A binder for L-threonylcarbamoyladenylate synthase from Mycoplasma faced a site of mixed chemistry. Its strands offered nonpolar side chains to bury, but these lay among lysines, arginines and polar loops that are costly to strip of water without supplying new partners.

The target sequence: MLKNHEENKAIELLKQNKIIILPTDTIYGLSAVYSLENERQINKIKKADLNKRLIILISSLDQLKDLDIVDQTDKELLLSDQPTTVIFKTKDSSVAVRLVKRQDIKNIINTVGPIISTSVNFHKFEPLKTKIDLENFNKDIVVFFDKELNGSASRIYDSINKKYIR

The starting binder, a 74-residue miniprotein: MKEYEPTEEELEEAREYVKSLKEAGLDVDPFVEVASRGNGYYVKIEPFDGHLDPVAKFKSEEAAEAFVEKLKKV

In silico complex, binder last:
Amino acid sequence: MLKNHEENKAIELLKQNKIIILPTDTIYGLSAVYSLENERQINKIKKADLNKRLIILISSLDQLKDLDIVDQTDKELLLSDQPTTVIFKTKDSSVAVRLVKRQDIKNIINTVGPIISTSVNFHKFEPLKTKIDLENFNKDIVVFFDKELNGSASRIYDSINKKYIR
Amino acid sequence: MKEYEPTEEELEEAREYVKSLKEAGLDVDPFVEVASRGNGYYVKIEPFDGHLDPVAKFKSEEAAEAFVEKLKKV
């Protein structure tokens, strides 16, 4: 787990609207406070389509209110023991949401609100895992490293069409 | 190199997966990747979480590229 001073530094950078690399429950993620502009900037760094939708991490179900979701019926799936991403309908589109379980990241998200998270890689390349590779990905991005992470991809539940996709 | 072609069931599962992602409003960008040992051609997708999902493997590049084009039309 990240130490208290590392959590505080991450919070400081996120509040400055910086992109940072954080550990998650599964793998390391390029992370920023949720906004369409920050999503676009992460996609630009990854050389992906600027409009590609990314996962939003929350720390509690209460944070769903910040995401313009029109139907929260399936929100309890976010509490599943297995990592589960739920796709919710918004007024104009959709959002993919996962609830973080590791307490150090919950503390950060509790303070700054929902964050974007996606793998540390260029689009169509495997996610980076080692400290050296993560630090070499982009020298302008601060990395918060505690240990290598090898988590599997989460399940995906489509709350719009009421079915598991993955 | 072991000769391997995807079954019709595997191809239908890949089409249904891509269809489900599109119905959920997600951008699906299928692509061909040469297997690391050069023994075939994967068709992969990268949804939103950065994990690369192999959905089919073909013996020939032409077959893999043809399937990518079919997935784009799903």
């Amino acid at each position: 787990m990240l130490k208290n001073h590392e959590e505080n530094k991450a919070i400081e950078l996120l509040k400055q609207n910086k992109i940072i690399i954080l550990p998650t429950d599964t793998i390391y993620g390029l992370s920023a406070v949720y906004s369409l502009e920050n999503e676009r900037q992460i996609n630009k760094i990854k050389k992906a389509d600027l409009n590609k939708r990314l996962i939003i991490l929350i720390s509690s179900l209460d944070q769903l209110k910040d995401l313009d979701i029109v139907d929260q019926t399936d929100k309890e799936l976010l509490l599943s023991d297995q990592p589960t991403t739920v796709i919710f309908k918004t007024k104009d589109s959709s959002v993919a949401v996962r609830l973080v379980k590791r307490q150090d990241i919950k503390n950060i998200i509790n303070t700054v609100g929902p964050i974007i998270s996606t793998s540390v890689n260029f689009h169509k390349f495997e996610p980076l895992k080692t400290k050296i590779d993560l630090e070499n990905f982009n020298k302008d991005i601060v990395v918060f490293f505690d240990k290598e992470l090898n988590g599997s991809a989460s399940r995906i539940y489509d709350s719009i069409n009421k079915k598991y996709i993955r | 190199m072991k000769e391997y072609e995807p079954t019709e069931e595997e191809l239908e599962e890949a089409r249904e997966y891509v269809k489900s992602l599109k119905e959920a409003g997600l951008d699906v960008d299928p692509f061909v990747e040469v297997a690391s040992r050069g023994n075939g051609y994967y068709v992969k997708i990268e949804p939103f979480d950065g994990h690369l999902d192999p959905v089919a493997k073909f013996k020939s590049e032409e077959a893999a590229e043809a399937f990518v084009e079919k997935l784009k039309k799903v």

All structures were computed, and every statement about binding is a prediction from a modelled interface rather than a measurement. Each mutant was made from, and compared with, the best design so far, called the template.

## Mutant 1: position 33

The swap was Glu33 to Gln, at a position in the binder's first strand with no consistent target contact. Modelled against the target, the mutant showed essentially no change in affinity. Gln33 only grazed the target's Lys124 and Glu126, so removing the charge apparently mattered little by itself. The swap was not kept.

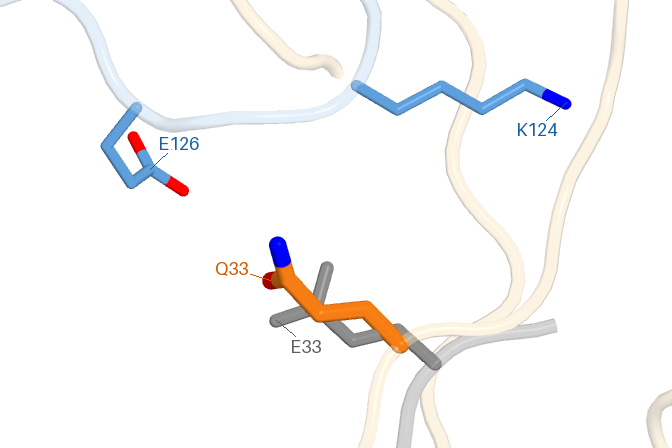
Glu33 to Gln near the target's Lys124 and Glu126, with the old side chain gray, the new one orange and target residues blue. These views use one predicted model apiece and draw its polar contacts as dashes; the text goes by what most predictions agree on, which may be fewer bonds.

## Mutant 2: positions 25, 31, 46 and 47

Four loop residues changed: Gly25 to Arg, Phe31 to Gln, Glu46 to Tyr and Pro47 to Gln. Gly25 had brushed the target's Ser94, and Phe31 had rested on its Lys124. Glu46 had formed a salt bridge with the target's Lys52 and hydrogen bonds with its His123 and Lys124, while Pro47 made a backbone hydrogen bond to Lys52.

In predicted binding, this was a step backward from the template. No reliable pose emerged. Losing the salt bridge was one plausible cause, but the swaps could not be separated.

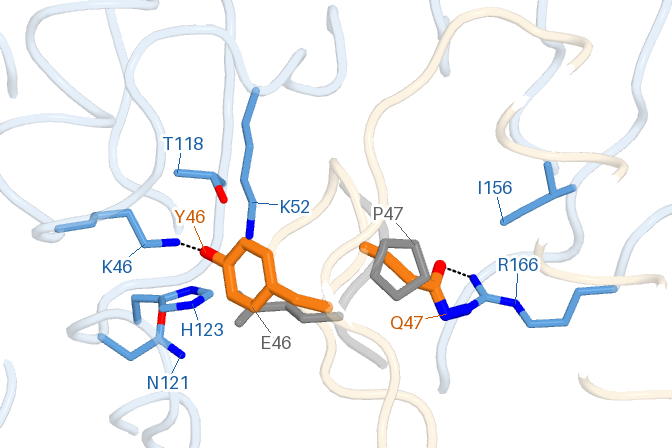
Glu46 to Tyr and Pro47 to Gln, with target residues including Lys52, Asn121 and His123.

## Mutant 3: positions 20, 31, 48 and 49

This mutant combined Ser20 to Gln, Phe31 to Glu, Phe48 to Asn and Asp49 to Gln. Ser20, in the first helix, had hydrogen-bonded to the target's Lys163, and Phe31 had touched its Lys124. In the binder's loop, Phe48 had filled a pocket formed by the target's Leu54, Ile55, Thr85, Ala96 and Ile156, and Asp49 had paired with its Arg166.

The combination seemed to hurt predicted binding, and the model could not place the binder with confidence. A small polar amide was probably a poor filling for that pocket, though any of the swaps could have contributed.

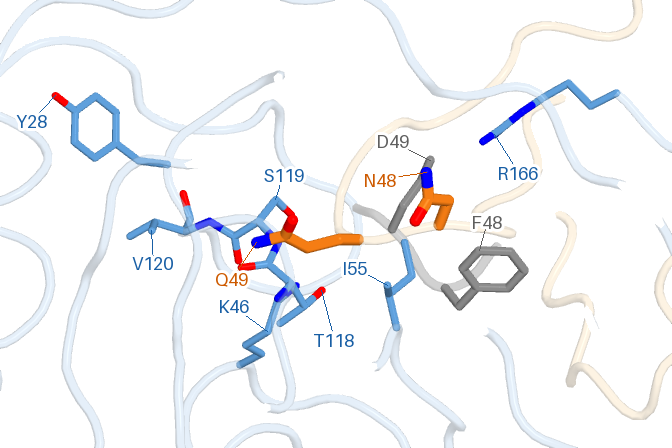
Phe48 to Asn and Asp49 to Gln, laid onto the earlier pose near the target's Ile55, Thr118 and Arg166.

## Mutant 4: positions 17, 23, 31 and 49

The swaps were Tyr17 to Met, Glu23 to Arg, Phe31 to Trp and Asp49 to Ser. On the target, Tyr17 had lain against Ile165 and Arg166, and Phe31 against Lys124, while Glu23 and Asp49 had formed salt bridges with Lys163 and Arg166, respectively.

By prediction, this mutant might well bind as tightly as the template, which stayed in place. Met17 and Trp31 preserved the old packing. Arg23 set a positive charge beside the target's Lys163, whereas Ser49 found hydrogen bonds to its Lys46, Arg53 and Thr118. Gains and losses may have cancelled.

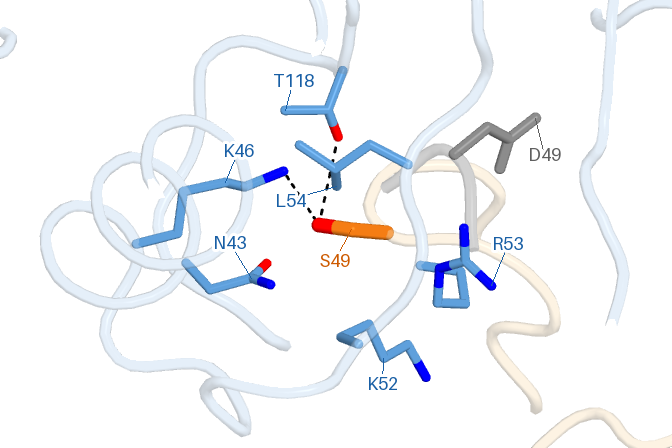
Asp49 to Ser among the target's Lys46, Arg53, Leu54 and Thr118, with the old binder laid onto the new pose.

## Mutant 5: positions 32 and 33

Val32 to Leu was paired with Glu33 to Gln. Neither strand residue had held a steady contact with the target. The computed result was a large improvement, and the mutant became the template.

Gln33 now lay against the target's His123 and Lys124 and hydrogen-bonded to the latter's backbone. The binder's Pro30 gained packing on the target's Asp49 and Lys52, although the binder's Asp29 lost its polar contacts. Since Gln33 alone had been neutral, Leu32 was evidently needed, by itself or in partnership. It scarcely reached the target's His123, so it may have acted by adjusting how the strand sat.

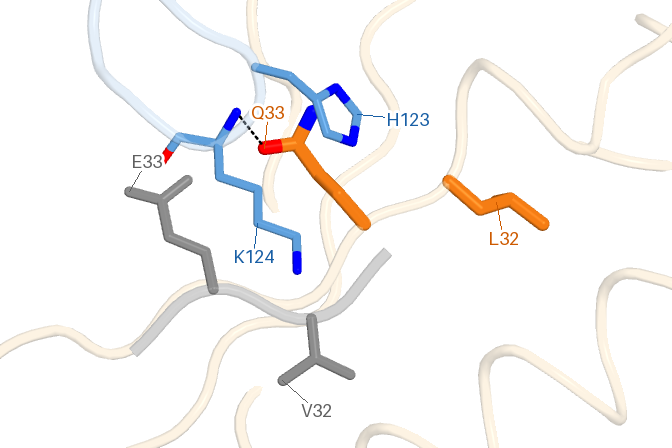
Val32 to Leu and Glu33 to Gln beside the target's His123 and Lys124, with the old binder laid onto the new pose.

## Mutant 6: positions 21 and 51

The swaps were Leu21 to Ile and His51 to Glu. Helical Leu21 had leaned on the target's Ile165, and the loop residue His51 on its Ile27 and Ala153. Against the target, the mutant showed a large loss in predicted affinity.

Ile21 hardly reached its partner, Glu51 held no lasting contact, and neighbouring binder residues lost backbone hydrogen bonds to the target's Ile55 and Ser119. Both swaps gave up packing, and a carboxylate probably suited that nonpolar patch less well than a ring.

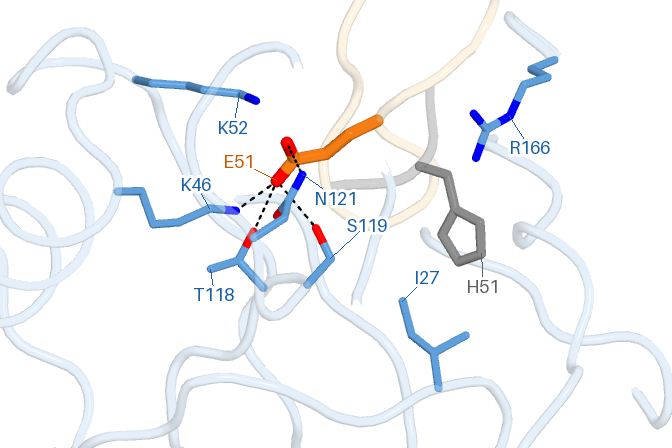
His51 to Glu, with target residues including Ile27, Thr118 and Ser119.

## Mutant 7: position 48

The single swap Phe48 to Tyr added a hydroxyl to the ring in the target's pocket. In terms of predicted binding, it was a long step backward.

Tyr48 hydrogen-bonded to the target's Ser154 and Arg166, but lost the packing on its Leu54 and Ala96 and the backbone bond to its Ile55. Satisfying the hydroxyl apparently drew the ring out of its seat, and the new hydrogen bonds did not repay the cost.

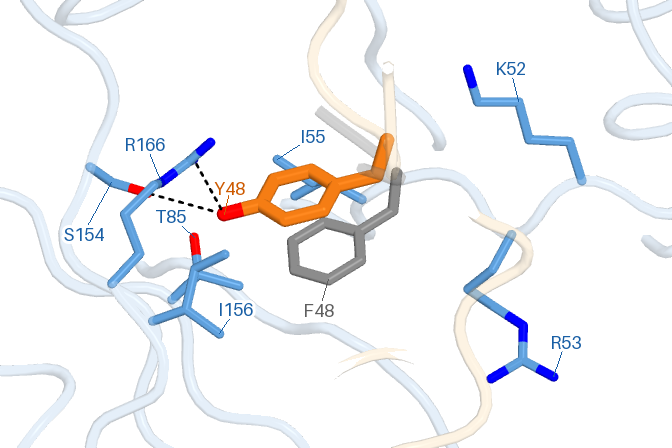
Phe48 to Tyr among the target's Ile55, Thr85, Ser154, Ile156 and Arg166.

## Mutant 8: position 20

Ser20 to Pro replaced a helical residue that had hydrogen-bonded to the target's Lys163 and touched its Ile165. The swap seemed to hurt predicted binding severely, and no dependable pose was found. Proline lacks both the hydroxyl and the backbone NH, so it probably disturbed the helix as well as removing a contact.

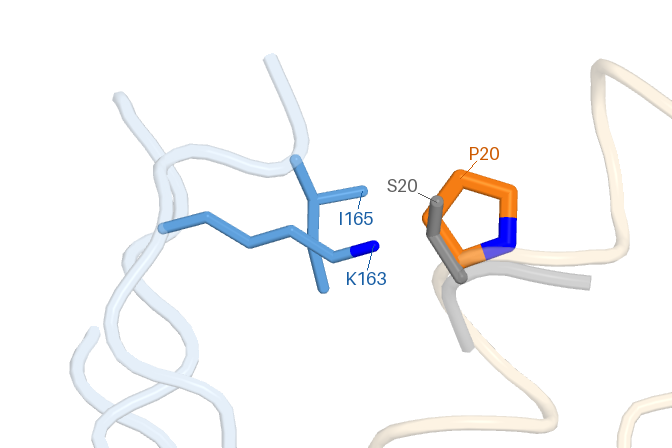
Ser20 to Pro beside the target's Lys163 and Ile165.

## Mutant 9: position 52

Leu52 to Pro altered a loop residue that had rested on the target's Glu126. Taken alone, the swap was predicted to give tighter binding, and it entered the template.

Pro52 settled against the target's Pro127, and the binder's Phe48 extended its packing to the target's Ile87. In a loop, proline's restricted backbone can be useful, and here it may have steadied the segment carrying Phe48.

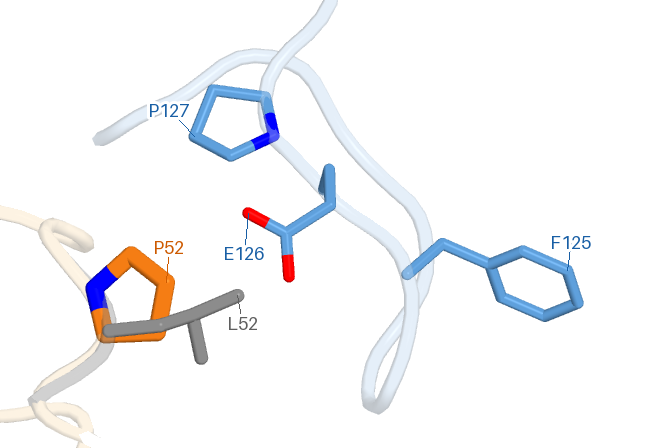
Leu52 to Pro beside the target's Phe125, Glu126 and Pro127.

## Mutant 10: positions 17, 20, 23 and 50

Tyr17 to Pro, Ser20 to Val and Glu23 to Asp changed the helix face that met the target's Asn161, Lys163 and Ile165. Gly50 to Gln changed a loop residue whose backbone bonded to the target's Ser119.

The model indicated a probable severe impairment and gave no trustworthy pose. A helical proline and a side chain crowding the glycine position were both reasonable suspects, but neither was isolated.

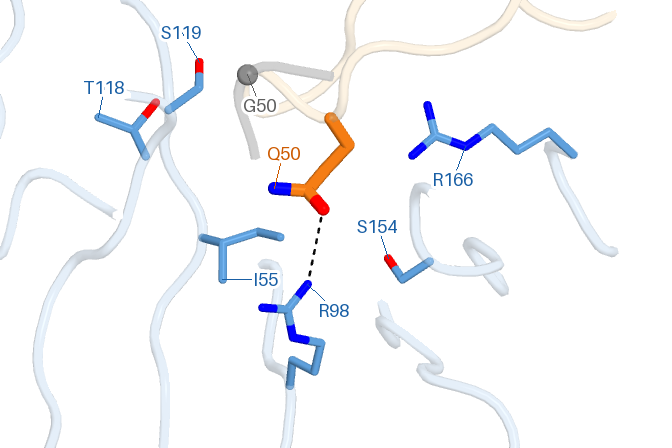
Gly50 to Gln, with target residues including Thr118, Ser119 and Arg166.

## Mutant 11: positions 31 and 48

The swaps were Phe31 to Glu and Phe48 to Glu. In the template, the first ring lay on the target's Lys52 and the second filled the pocket. Modelled against the target, the mutant lost a great deal of affinity.

Glu31 gained a salt bridge with that lysine, but Glu48 retained packing only on the target's Leu54 and Ala96. Exchanging a buried ring for a charge probably outweighed the new ion pair.

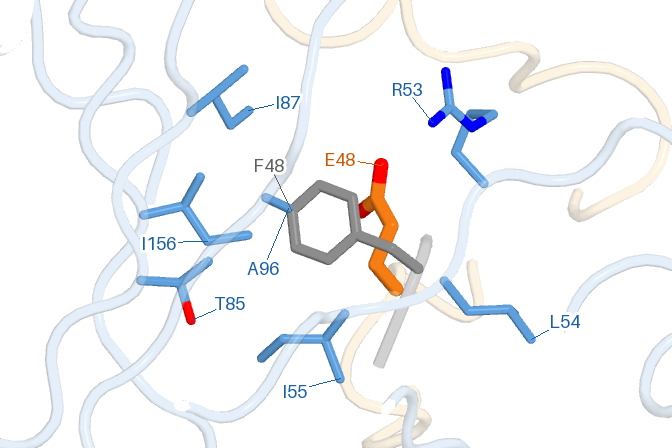
Phe48 to Glu among the target's Leu54, Ile55, Thr85, Ile87, Ala96 and Ile156.

## Mutant 12: positions 20, 21, 36 and 38

This mutant combined Ser20 to Asp, Leu21 to Phe, Ser36 to Pro and Gly38 to Ala. Ser20 had bonded to the target's Lys163, both helix residues had touched its Ile165, and the other two had no regular contact. In predicted binding, it was an improvement, and all four swaps were carried forward.

Asp20 formed a salt bridge with the target's Lys163, and the larger Phe21 spanned its Ile156 and Ile165. Pro36 and Ala38 made no steady contact, but the binder's Arg37 between them gained a hydrogen bond to the target's Lys124 backbone. Either region could have supplied the gain.

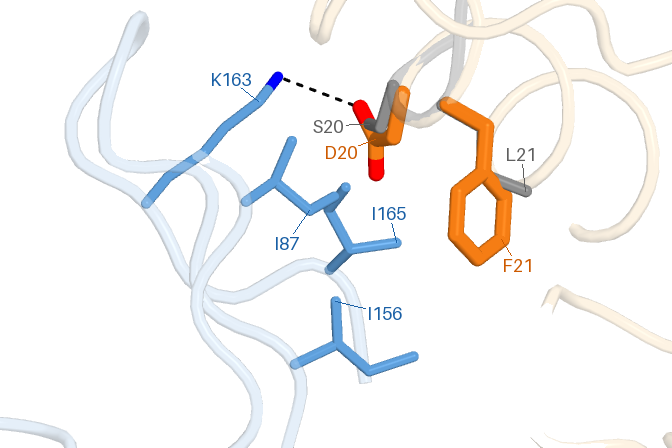
Ser20 to Asp and Leu21 to Phe near the target's Ile87, Ile156, Lys163 and Ile165.

## Mutant 13: positions 17, 20, 46 and 48

The swaps were Tyr17 to Glu, Asp20 to Thr, Glu46 to Asn and Phe48 to Met. Tyr17 had covered the target's Ile165, the two acids had paired with its Lys163 and Lys52, and Phe48 had occupied the pocket.

Together they seemed to hurt predicted binding badly. The pose shifted, both salt bridges disappeared, Glu17 barely met the target, and Met48 packed only on the target's Ile55. A flexible nonpolar chain apparently could not stand in for the ring, at least amid these other losses.

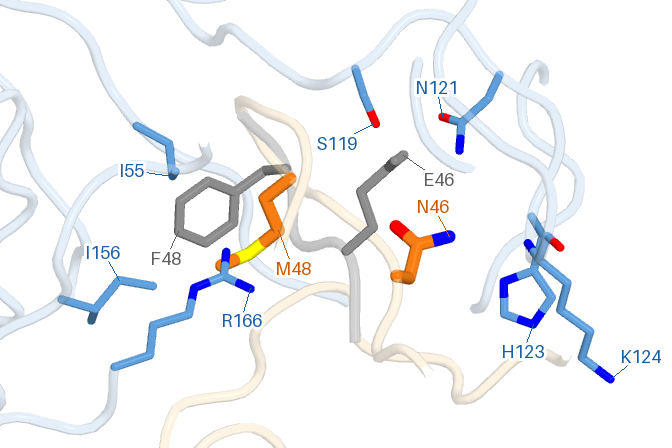
Phe48 to Met and Glu46 to Asn near the target's Ile55, Ser119, Asn121 and His123, with the old binder laid onto the new pose.

## Mutant 14: positions 32 and 34

Leu32 to Phe and Val34 to Ile enlarged two strand residues that only skimmed the target's His123 and Lys124. By prediction, the mutant might well bind less tightly than the template.

The new side chains remained just as peripheral, and the binder's Arg37 lost its bond to the target's Lys124 backbone. The contacts explained little more, though extra bulk may have nudged the strand.

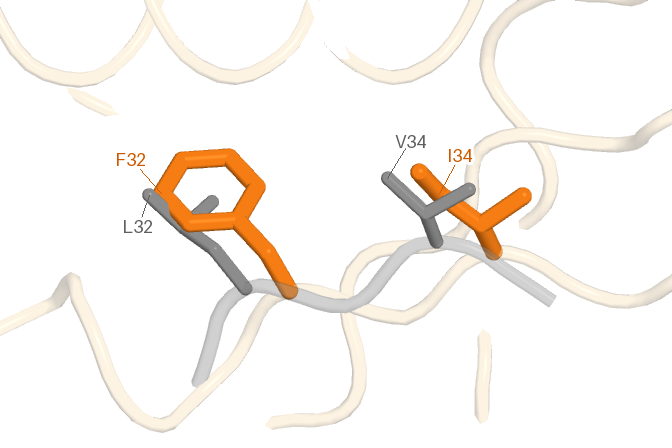
Leu32 to Phe and Val34 to Ile, with no target residue close enough to be drawn.

## Mutant 15: positions 23, 24, 30 and 48

The swaps were Glu23 to Asn, Ala24 to Thr, Pro30 to Tyr and Phe48 to Val. On the target, Glu23 had engaged Asn161 and Lys163, Ala24 had met Ile87, Ser94 and Asp158, Pro30 had touched Asp49 and Lys52, and Phe48 had filled the pocket.

The computed outcome was a probable impairment. Thr24 kept alanine's contacts, but Asn23 lost the salt bridge, Tyr30 made only a glancing contact, and Val48 reached just the target's Leu54 and Ala96. Valine was likely too short, although the losses were shared.

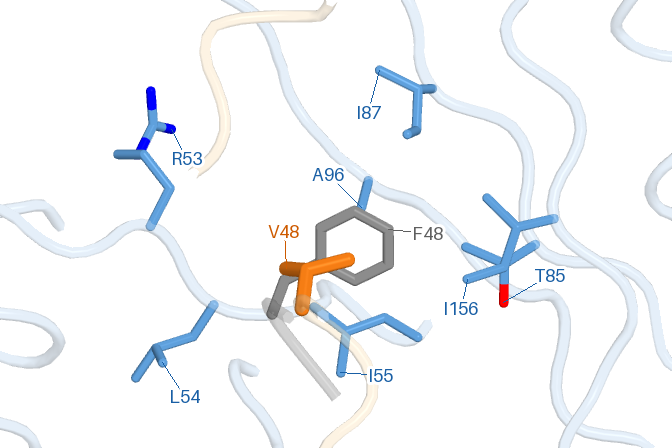
Phe48 to Val among the target's Leu54, Ile55, Thr85, Ile87, Ala96 and Ile156.

## Mutant 16: positions 20, 21, 33 and 53

Asp20 to Ser, Phe21 to Leu and Gln33 to Glu restored starting residues, and came with Asp53 to Pro in the third strand. On the target, Asp20 and Asp53 had paired with Lys163 and Arg166, Phe21 had covered Ile156 and Ile165, and Gln33 had lain on His123 and Lys124.

The mutant showed a large loss in predicted affinity. Both salt bridges went, as did that between the binder's Glu46 and the target's Lys52, and Leu21 no longer reached the target's Ile156. Glu33 still touched the target's His123 and bonded to its Lys124 backbone. The lost ion pairs and a proline in a strand probably both contributed.

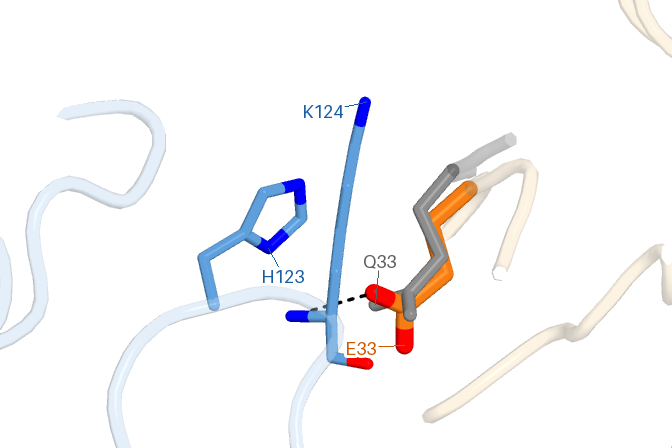
Gln33 to Glu beside the target's His123 and Lys124.

## The resulting design

The best design was mutant 12, which carried Asp20, Phe21, Leu32, Gln33, Pro36, Ala38 and Pro52. Its interface was modelled confidently, and it was predicted to bind far better than the starting binder.

Its sequence: MKEYEPTEEELEEAREYVKDFKEAGLDVDPFLQVAPRANGYYVKIEPFDGHPDPVAKFKSEEAAEAFVEKLKKV

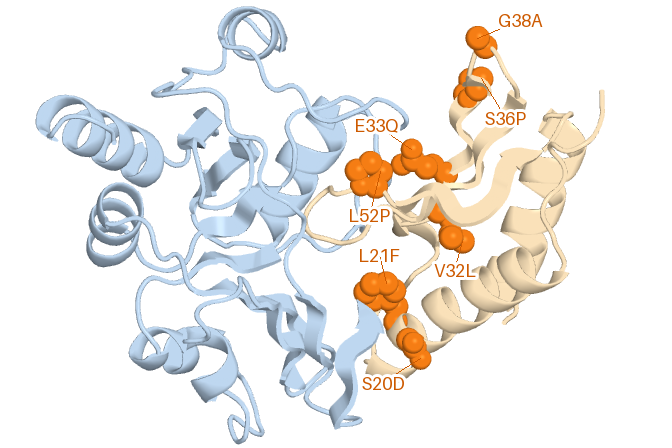
The final complex, with the target pale blue, the binder pale orange and side chains that differ from the start as orange spheres.

The predictions favored a binder anchored by Phe48 in the pocket lined by the target's Leu54, Ile55, Thr85, Ile87, Ala96 and Ile156. Every mutant that replaced it fared worse, though only tyrosine was tested alone. The rest of that loop was best with an acid at 46 facing the target's Lys52, Gly50 against its Thr118 and Ser119, His51 on its Ile27 and Ala153, and Pro52 against its Pro127.

On the helix, the favored design placed aromatic rings at 17 and 21 over the target's Ile165, and acids at 20 and 23 beside its Lys163. Binder Asp49 and Asp53 met the target's Arg166, although a mutant with Ser49 was tolerated. In the first strand, Leu32 together with Gln33 suited the target's His123 and Lys124. The predictions argued against proline in the contact helix, added bulk at 32 and 34 together, and above all trading nonpolar packing for new polar contacts.